# Designing a minibinder against a bacterial phage tail assembly protein

Target, a phage tail assembly protein (possibly one domain of it): MADKICREAAEEEVQRIIDFWEVDPEGDGWEASKKRLIFAIQKGRVNLDEEKKCITLKLASPIEKENGEVIEELNFYEPRGNDLEVMDRHKENELMAKTLHLASKMTRLPLGIIKRMASRDVSTMGAIASLFF

Starting minibinder: SMTEEELKIAIKLSIQVLIFMHDSPEEKLSEENKKERESLIDRFNEAIAKIDFEKAKEVAEEFEKFVERVNS

Predicted starting complex, target first:
Amino acid sequence: MADKICREAAEEEVQRIIDFWEVDPEGDGWEASKKRLIFAIQKGRVNLDEEKKCITLKLASPIEKENGEVIEELNFYEPRGNDLEVMDRHKENELMAKTLHLASKMTRLPLGIIKRMASRDVSTMGAIASLFF
Amino acid sequence: SMTEEELKIAIKLSIQVLIFMHDSPEEKLSEENKKERESLIDRFNEAIAKIDFEKAKEVAEEFEKFVERVNS
Repeated sequence: MADKICREAAEEEVQRIIDFWEVDPEGDGWEASKKRLIFAIQKGRVNLDEEKKCITLKLASPIEKENGEVIEELNFYEPRGNDLEVMDRHKENELMAKTLHLASKMTRLPLGIIKRMASRDVSTMGAIASLFF
Repeated sequence: SMTEEELKIAIKLSIQVLIFMHDSPEEKLSEENKKERESLIDRFNEAIAKIDFEKAKEVAEEFEKFVERVNS
């Protein structure tokens, strides 16, 4: 799949996103998330929506609902304090499930829908989520 | 019960491990490497459950090196 924008431009866009959300540049693991965001931006799948104050993700694999409706894009809003409670320490064995539950709160979509995300979209979602931690 | 600060650290570390899991898909691993991968995931989860972030960071670093090795 051909890139929609060159790497240099994608790096500038990531810097704009970092500045907008005031991401901590010294945070552990940020470099891996940054690389994944740059890649997604090069493919035209990740955009900052300054008006809505969200990160949009165009899914590499759209989600088809049971009623035939297709979800092609997710909007990730900054999580509220209540949203963080889904990371309940009581169920420690399911990193994926906890991350997907957080994504459900951030996108304001039911967990059942989010659970249908393809693996590569989940990886990109993880990188987007890291902007807020 | 985790504090808000502890929860943020746990989420950040969990996202790192999620990325490493995606970068080391089981279908491309030998049986020995699958067992090592499972062990890393289990040890990470145990550390997080105990709120032992020093150990969780150590395991995440081991996982990163594992990913580099299996993809080299």

All structures and binding effects here were computed, and would need experiments to confirm them.

## Helix 1 and the N-terminus

Under L7R+I11L+N45K, predicted binding was about the same as for the starting design, which remained the template (the best design so far). On binder helix 1, Arg7 kept the contact Leu7 had with target Met87 and added a salt bridge to target Asp88, while Leu11 reached target Leu102. On binder helix 2, Lys45 hydrogen-bonded to the backbone of target Asn93. The extra contacts brought no net gain.

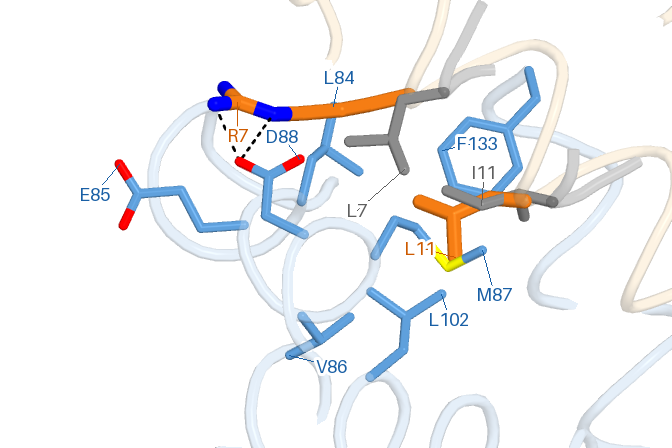
I11L and L7R are shown near target Met87, Asp88, Leu102 and Phe133, with old side chains gray, new ones orange and target residues blue. The close-ups each come from a single predicted structure, whose polar contacts are dashed; a bond that most other predictions lack is treated as absent in the text.

I15H+Q16T+H22N in the binder left predicted binding about as it was. Binder His15 traded target Ser130 for Thr99, and Thr16 preserved the hydrogen bond to the backbone of target Asp28. Where binder His22 had rested against target Ser119, Arg120 and Ser123, Asn22 hydrogen-bonded to both serines. These polar replacements seemed tolerated, but were not kept.

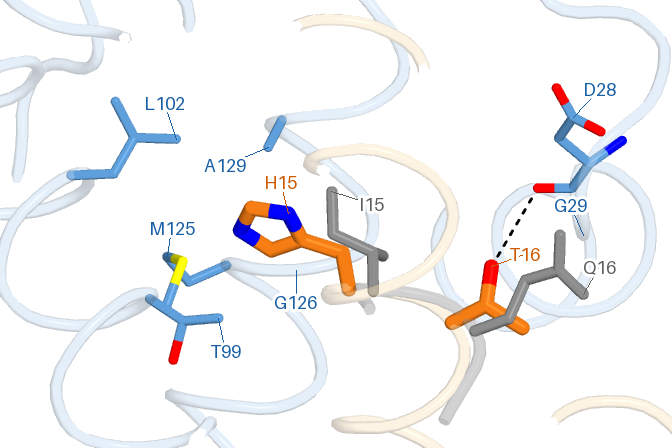
I15H and Q16T are shown with target Asp28, Gly29, Thr99, Gly126 and Ala129.

Taken on its own, M2Y appeared binding-neutral in the prediction, and the template stayed the same. Neither methionine nor tyrosine at this binder loop position made lasting contact with the target, which probably explains the indifference.

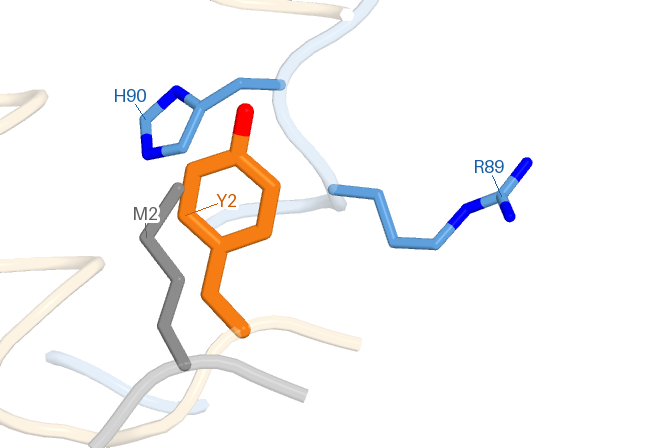
M2Y is shown with target Arg89 and His90.

## The middle of helix 1 and its flanks

Here S14T+L18N+D23W lowered predicted binding, and the binder could not be placed reliably on the target. In the template, Ser14 had grazed target Leu95, Leu18 had nestled among target Met96, Thr99 and Val122, and Asp23 had paired with target Arg36. Removing a hydrophobic anchor or a salt bridge could each have hurt, but this variant did not separate the effects.

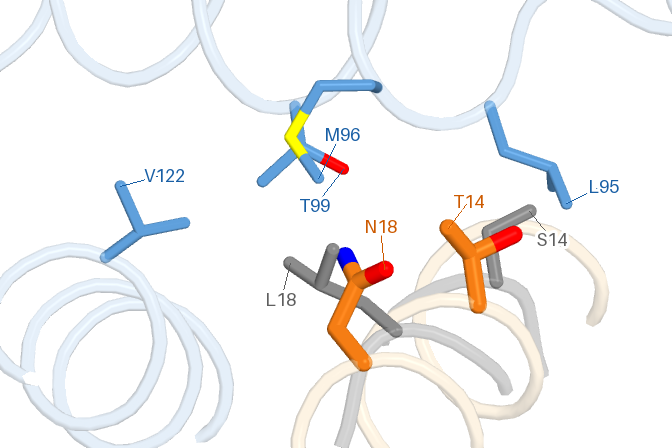
L18N and S14T are shown with target Leu95, Met96, Thr99 and Val122.

The binder with L18E was predicted to underperform the template. Again no trustworthy binding geometry emerged, this time from a single mutation. The largely nonpolar patch of target Met96, Thr99 and Val122 probably suited leucine and could not repay the cost of stripping water from a carboxylate.

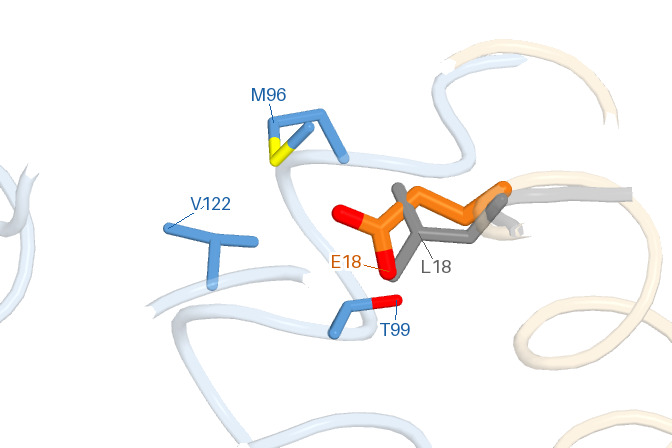
L18E is shown with target Met96, Thr99 and Val122.

Under L7K+I15L+N45E, predicted binding was far better, and this variant became the template. Binder Lys7 still lay against target Met87, but also reached Leu84 and formed a salt bridge with Asp88. Binder Leu15 exchanged target Gly126 for Thr99 while keeping Ala129 and Ser130. Binder Glu45 stayed beside target Asn93 and gained a hydrogen bond to the backbone of Leu95. A better central fit and polar links on the flanks may have cooperated, although Arg7 had bridged to the same aspartate in a variant that gained nothing.

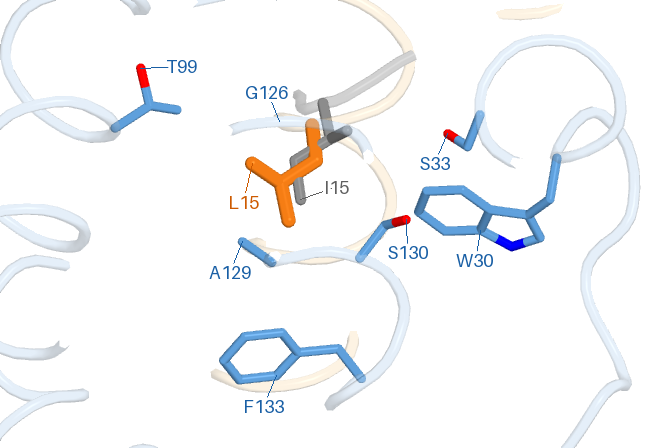
I15L is shown with target Thr99, Gly126, Ala129 and Ser130.

## The C-terminal end of helix 1

M2N+Q16H+I19T in the binder weakened predicted binding. Binder Asn2 stayed clear of the interface, and His16 met target Trp30 and Ser33, whereas glutamine had bonded to the backbone of target Asp28. Binder Ile19 had touched target Ser33 and Ala127, but Thr19 lay against Ser123 and Gly126. The smaller, more polar threonine may have covered this surface less well, though it was not tested alone.

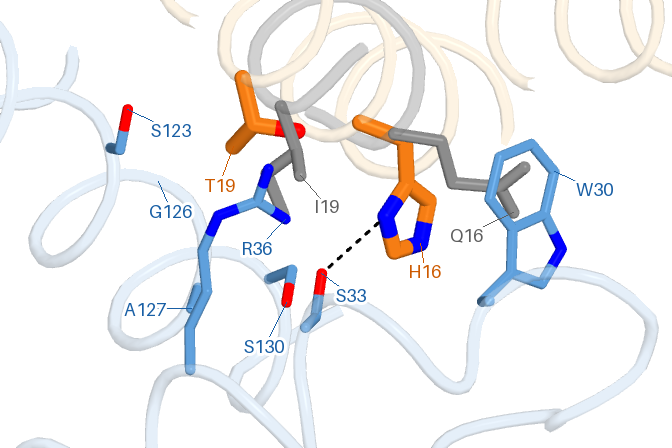
I19T and Q16H are shown with target Trp30, Ser33, Ser123, Gly126 and Ala127.

Taken on its own, D23E appeared neutral for computed binding and was not adopted. Binder Glu23 formed the same salt bridge with target Arg36 as aspartate had, suggesting that this template had room for a longer acidic side chain.

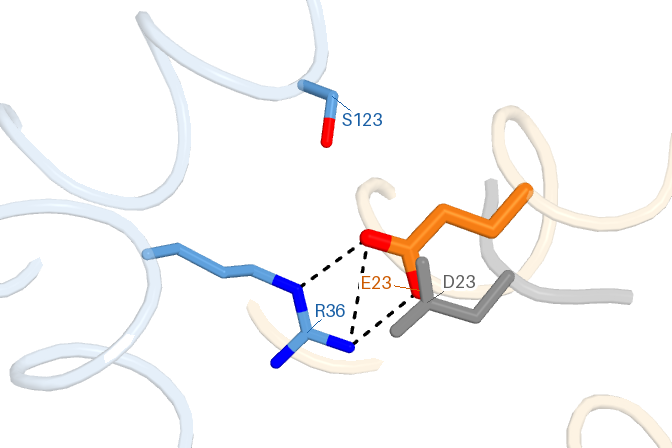
D23E is shown with target Arg36 and Ser123.

Here H22G+R37Y+K65A raised predicted binding, and all three mutations entered the template. Binder Gly22 gave up histidine's packing against target Ser119 and Ser123, but hydrogen-bonded to Ser119 through its backbone. Binder Ile19 gained contact with target Arg36 and a backbone hydrogen bond to Ser123, while binder Gln16 lost its bond to target Asp28. Removing the ring may have let the helix end settle closer. Binder positions 37 and 65 had no stable target contact before or after, but indirect contributions could not be excluded.

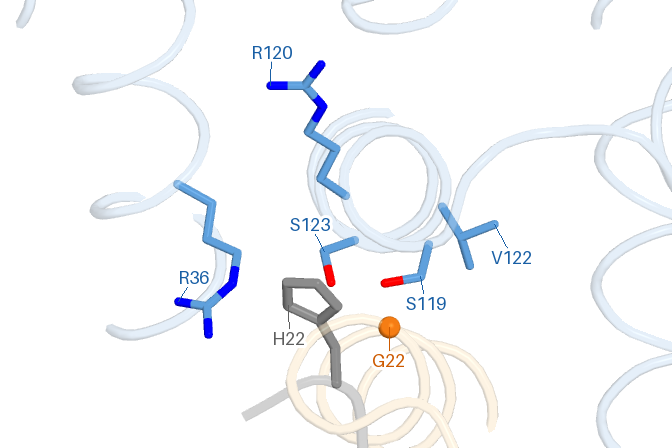
H22G is shown with target Arg36, Ser119 and Ser123.

## The hydrophobic face of helix 1 and neighbouring helix 2

The binder with A10M+Q16S+L18F was predicted to bind less well than the template. Binder Met10 lay against target Met87, which alanine had only brushed, while Ser16 nearly lost touch with target Gly29. Binder Phe18 kept leucine's partners and added target Leu100, Met125 and Gly126, but binder Glu4, Lys7 and Lys8 all left target Leu84. The added bulk may have shifted the helix.

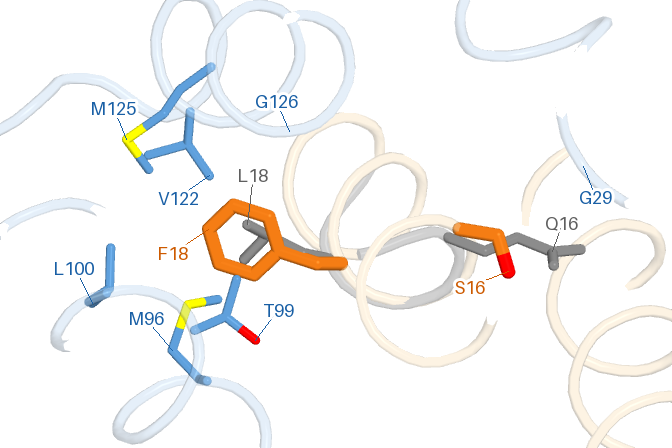
L18F and Q16S are shown with target Gly29, Met96, Leu100, Val122 and Met125.

Under A10K+L15I+L18M, modelled binding was far worse. Binder Lys10 hydrogen-bonded to the backbone of target Met87, but the salt bridge from binder Lys7 to target Asp88 disappeared. Binder Ile15 lost target Ser130, and Met18 moved off target Met96 and Val122 toward Met125 and Gly126. Keeping positions 15 and 18 hydrophobic did not protect this variant; their shapes, the new charge or both may have been responsible.

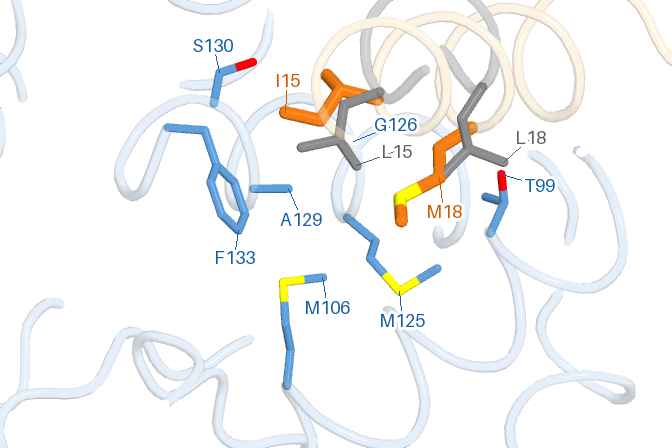
L18M and L15I are shown with target Thr99, Met125, Gly126, Ala129 and Phe133.

N33D in the binder left predicted binding essentially unchanged and was not carried forward. This helix 2 position had no persistent target partner as either asparagine or aspartate, so the new charge probably had little to act on.

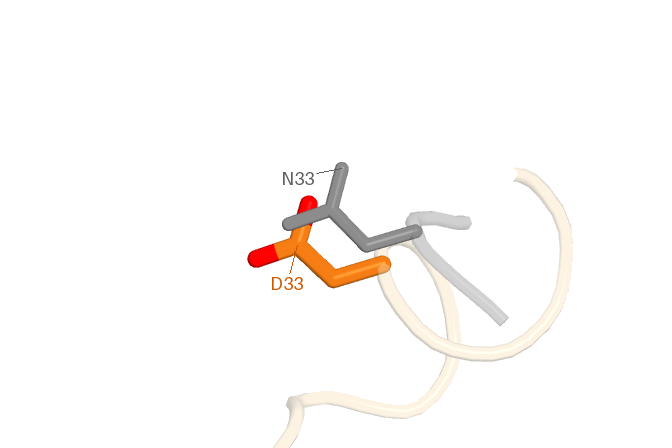
N33D is shown with no target residue close enough to draw.

Taken together, L15K+I48L+A49S appeared to disfavor binding strongly in the prediction, which gave no dependable arrangement of the complex. Binder Leu15 had sat against target Ala129, Ser130 and Phe133, whereas Ile48 had only skimmed target Met87 and binder Ala49 had lacked a regular partner. Putting a charge into the hydrophobic face at position 15 was the likeliest cause, though it was not isolated.

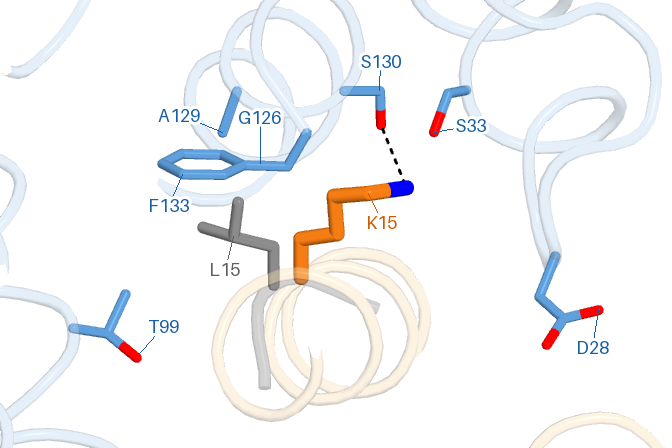
L15K is shown with target Ala129, Ser130 and Phe133.

Here I11L+G22D+D42K lowered computed binding. Binder Leu11 kept target Met87 and Phe133 but lost Leu84, and binder position 42 remained out of contact. Binder Asp22 replaced glycine's bond to target Ser119 with a salt bridge to Arg36 and a hydrogen bond to Ser123. Binder Ile19 lost its own links to those two residues, so the aspartate may have displaced useful interactions.

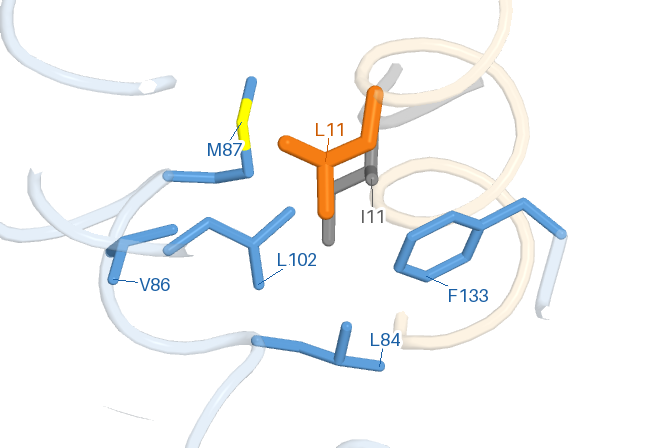
I11L is shown with target Leu84, Met87 and Phe133.

The binder with I11L+L15I+E46K fell far below the template in predicted binding. Binder Leu11 swapped target Leu84 for Leu102, Ile15 added target Gly126, and binder position 46 stayed off the interface. Binder Glu4 and Lys7 also lost target Leu84, and binder Ile19 lost target Arg36. Side-chain branching may have mattered, but these modest changes did not explain so large a drop.

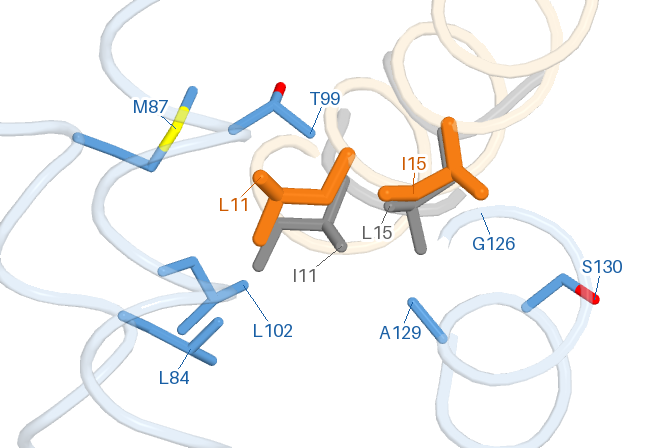
L15I and I11L are shown with target Leu84, Met87, Leu102, Gly126 and Ala129.

## Both helices around target Leu95

Under Q16E+I19V+E45L, predicted binding was far poorer. Binder Leu45 still touched target Leu95, but lost Asn93 and Glu94 and could not reproduce glutamate's hydrogen bond to the target backbone. The shorter binder Val19 no longer reached target Ser33 or Arg36. Binder Glu16 stayed against target Gly29, perhaps bringing its charge uncomfortably near target Asp28. Any of these could have contributed.

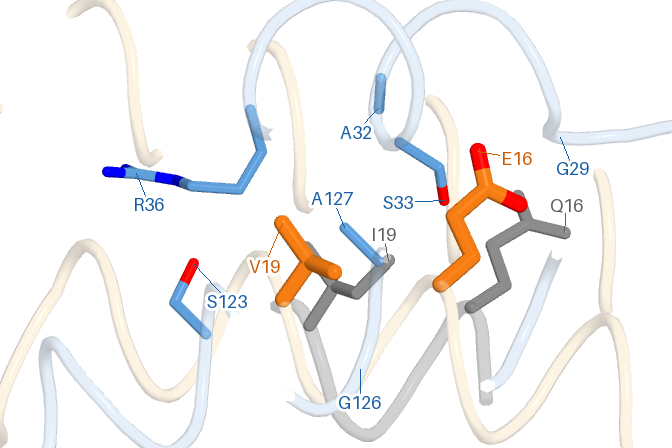
I19V and Q16E are shown with target Gly29, Ser33, Arg36, Gly126 and Ala127.

A10V in the binder strengthened predicted binding and joined the template. Alanine had scarcely reached target Met87, whereas Val10 rested on target Leu95. Binder Ile11 gained target Leu102, and binder Ser14 and Leu15 gained target Thr99, while binder Glu4, Lys7 and Lys8 left target Leu84. A little more hydrophobic volume apparently improved the central fit, and those Leu84 contacts proved dispensable here.

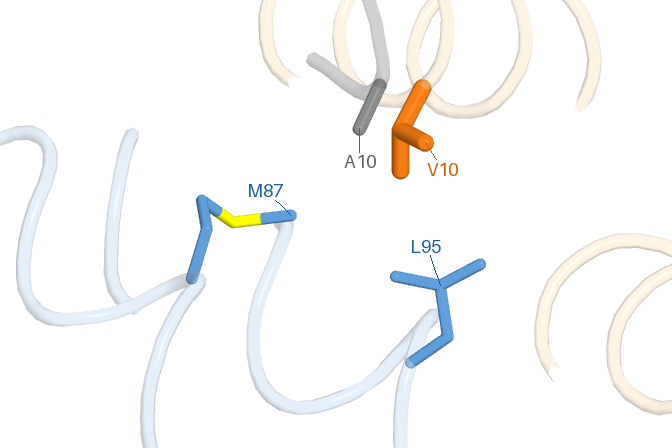
A10V is shown with target Met87 and Leu95.

Taken together, S14T+D23E+A49K appeared to disfavor binding in the prediction. Binder Thr14 added target Leu95 and Met96 to serine's contact with Thr99, but binder Leu18 lost target Leu100, and binder Glu45 lost a hydrogen bond to the backbone of target Met96. Binder Glu23 gave up aspartate's salt bridge to target Arg36 and its hydrogen bonds to Ser123, while binder position 49 stayed out of contact. D23E had been neutral on an earlier template, so either its context had changed or the accompanying mutations did the harm.

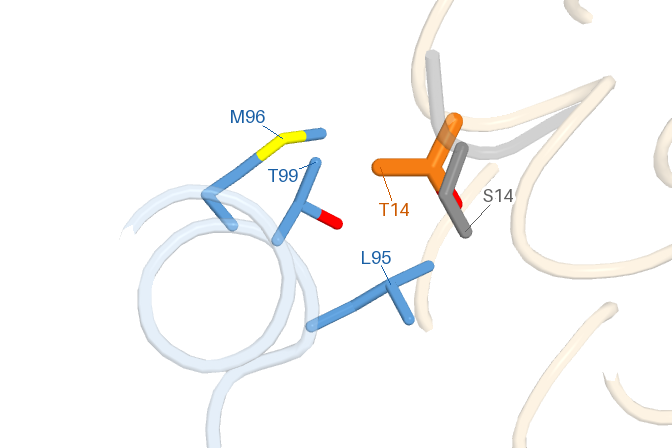
S14T is shown with target Leu95, Met96 and Thr99.

## The whole interface

The best design overall carried L7K+A10V+I15L+H22G+R37Y+N45E+K65A. It was predicted to bind far better than the starting design, with a confidently modelled interface.

Final minibinder: SMTEEEKKIVIKLSLQVLIFMGDSPEEKLSEENKKEYESLIDRFEEAIAKIDFEKAKEVAEEFEAFVERVNS

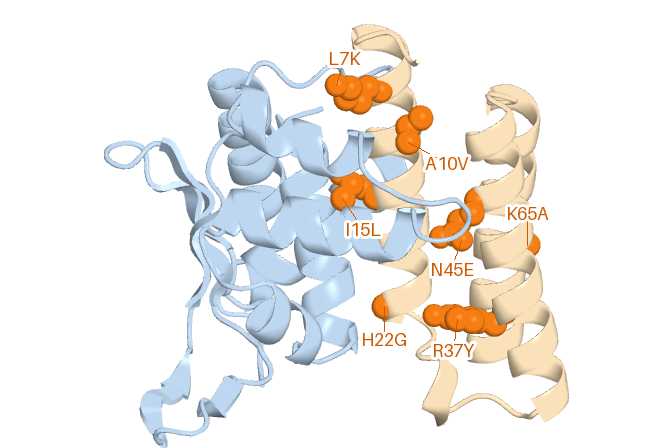
The final complex is shown with the target pale blue, the binder pale orange and side chains that differ from the start as orange spheres.

The predictions favored an aliphatic face on binder helix 1: Val10 against target Leu95, Ile11 against target Met87, Leu102 and Phe133, Leu15 against target Thr99, Ala129 and Phe133, Leu18 against target Met96, Leu100 and Val122, and Ile19 against target Ser33, Gly126 and Ala127. Binder Phe44 and Ile48 covered target Leu95 from helix 2.

Around this core, the favored design placed charged binder residues beside polar partners: Lys7 with target Asp88, Asp23 with target Arg36 and Ser123, Lys57 with target Asp28, and Glu45 with the target backbone at Leu95 and Met96. It kept binder positions 14 and 22 small. Of the adopted mutations, only A10V had its predicted benefit shown alone.

The predictions disfavored a negative charge at binder position 18. Less certainly, because the mutations came in groups, they also argued against other replacements for binder Leu18, lysine or a return to isoleucine at 15, long side chains at 10, smaller ones at 19 and leucine at 45. Extra contacts alone were a poor guide to predicted binding, as several variants added them and still fared worse.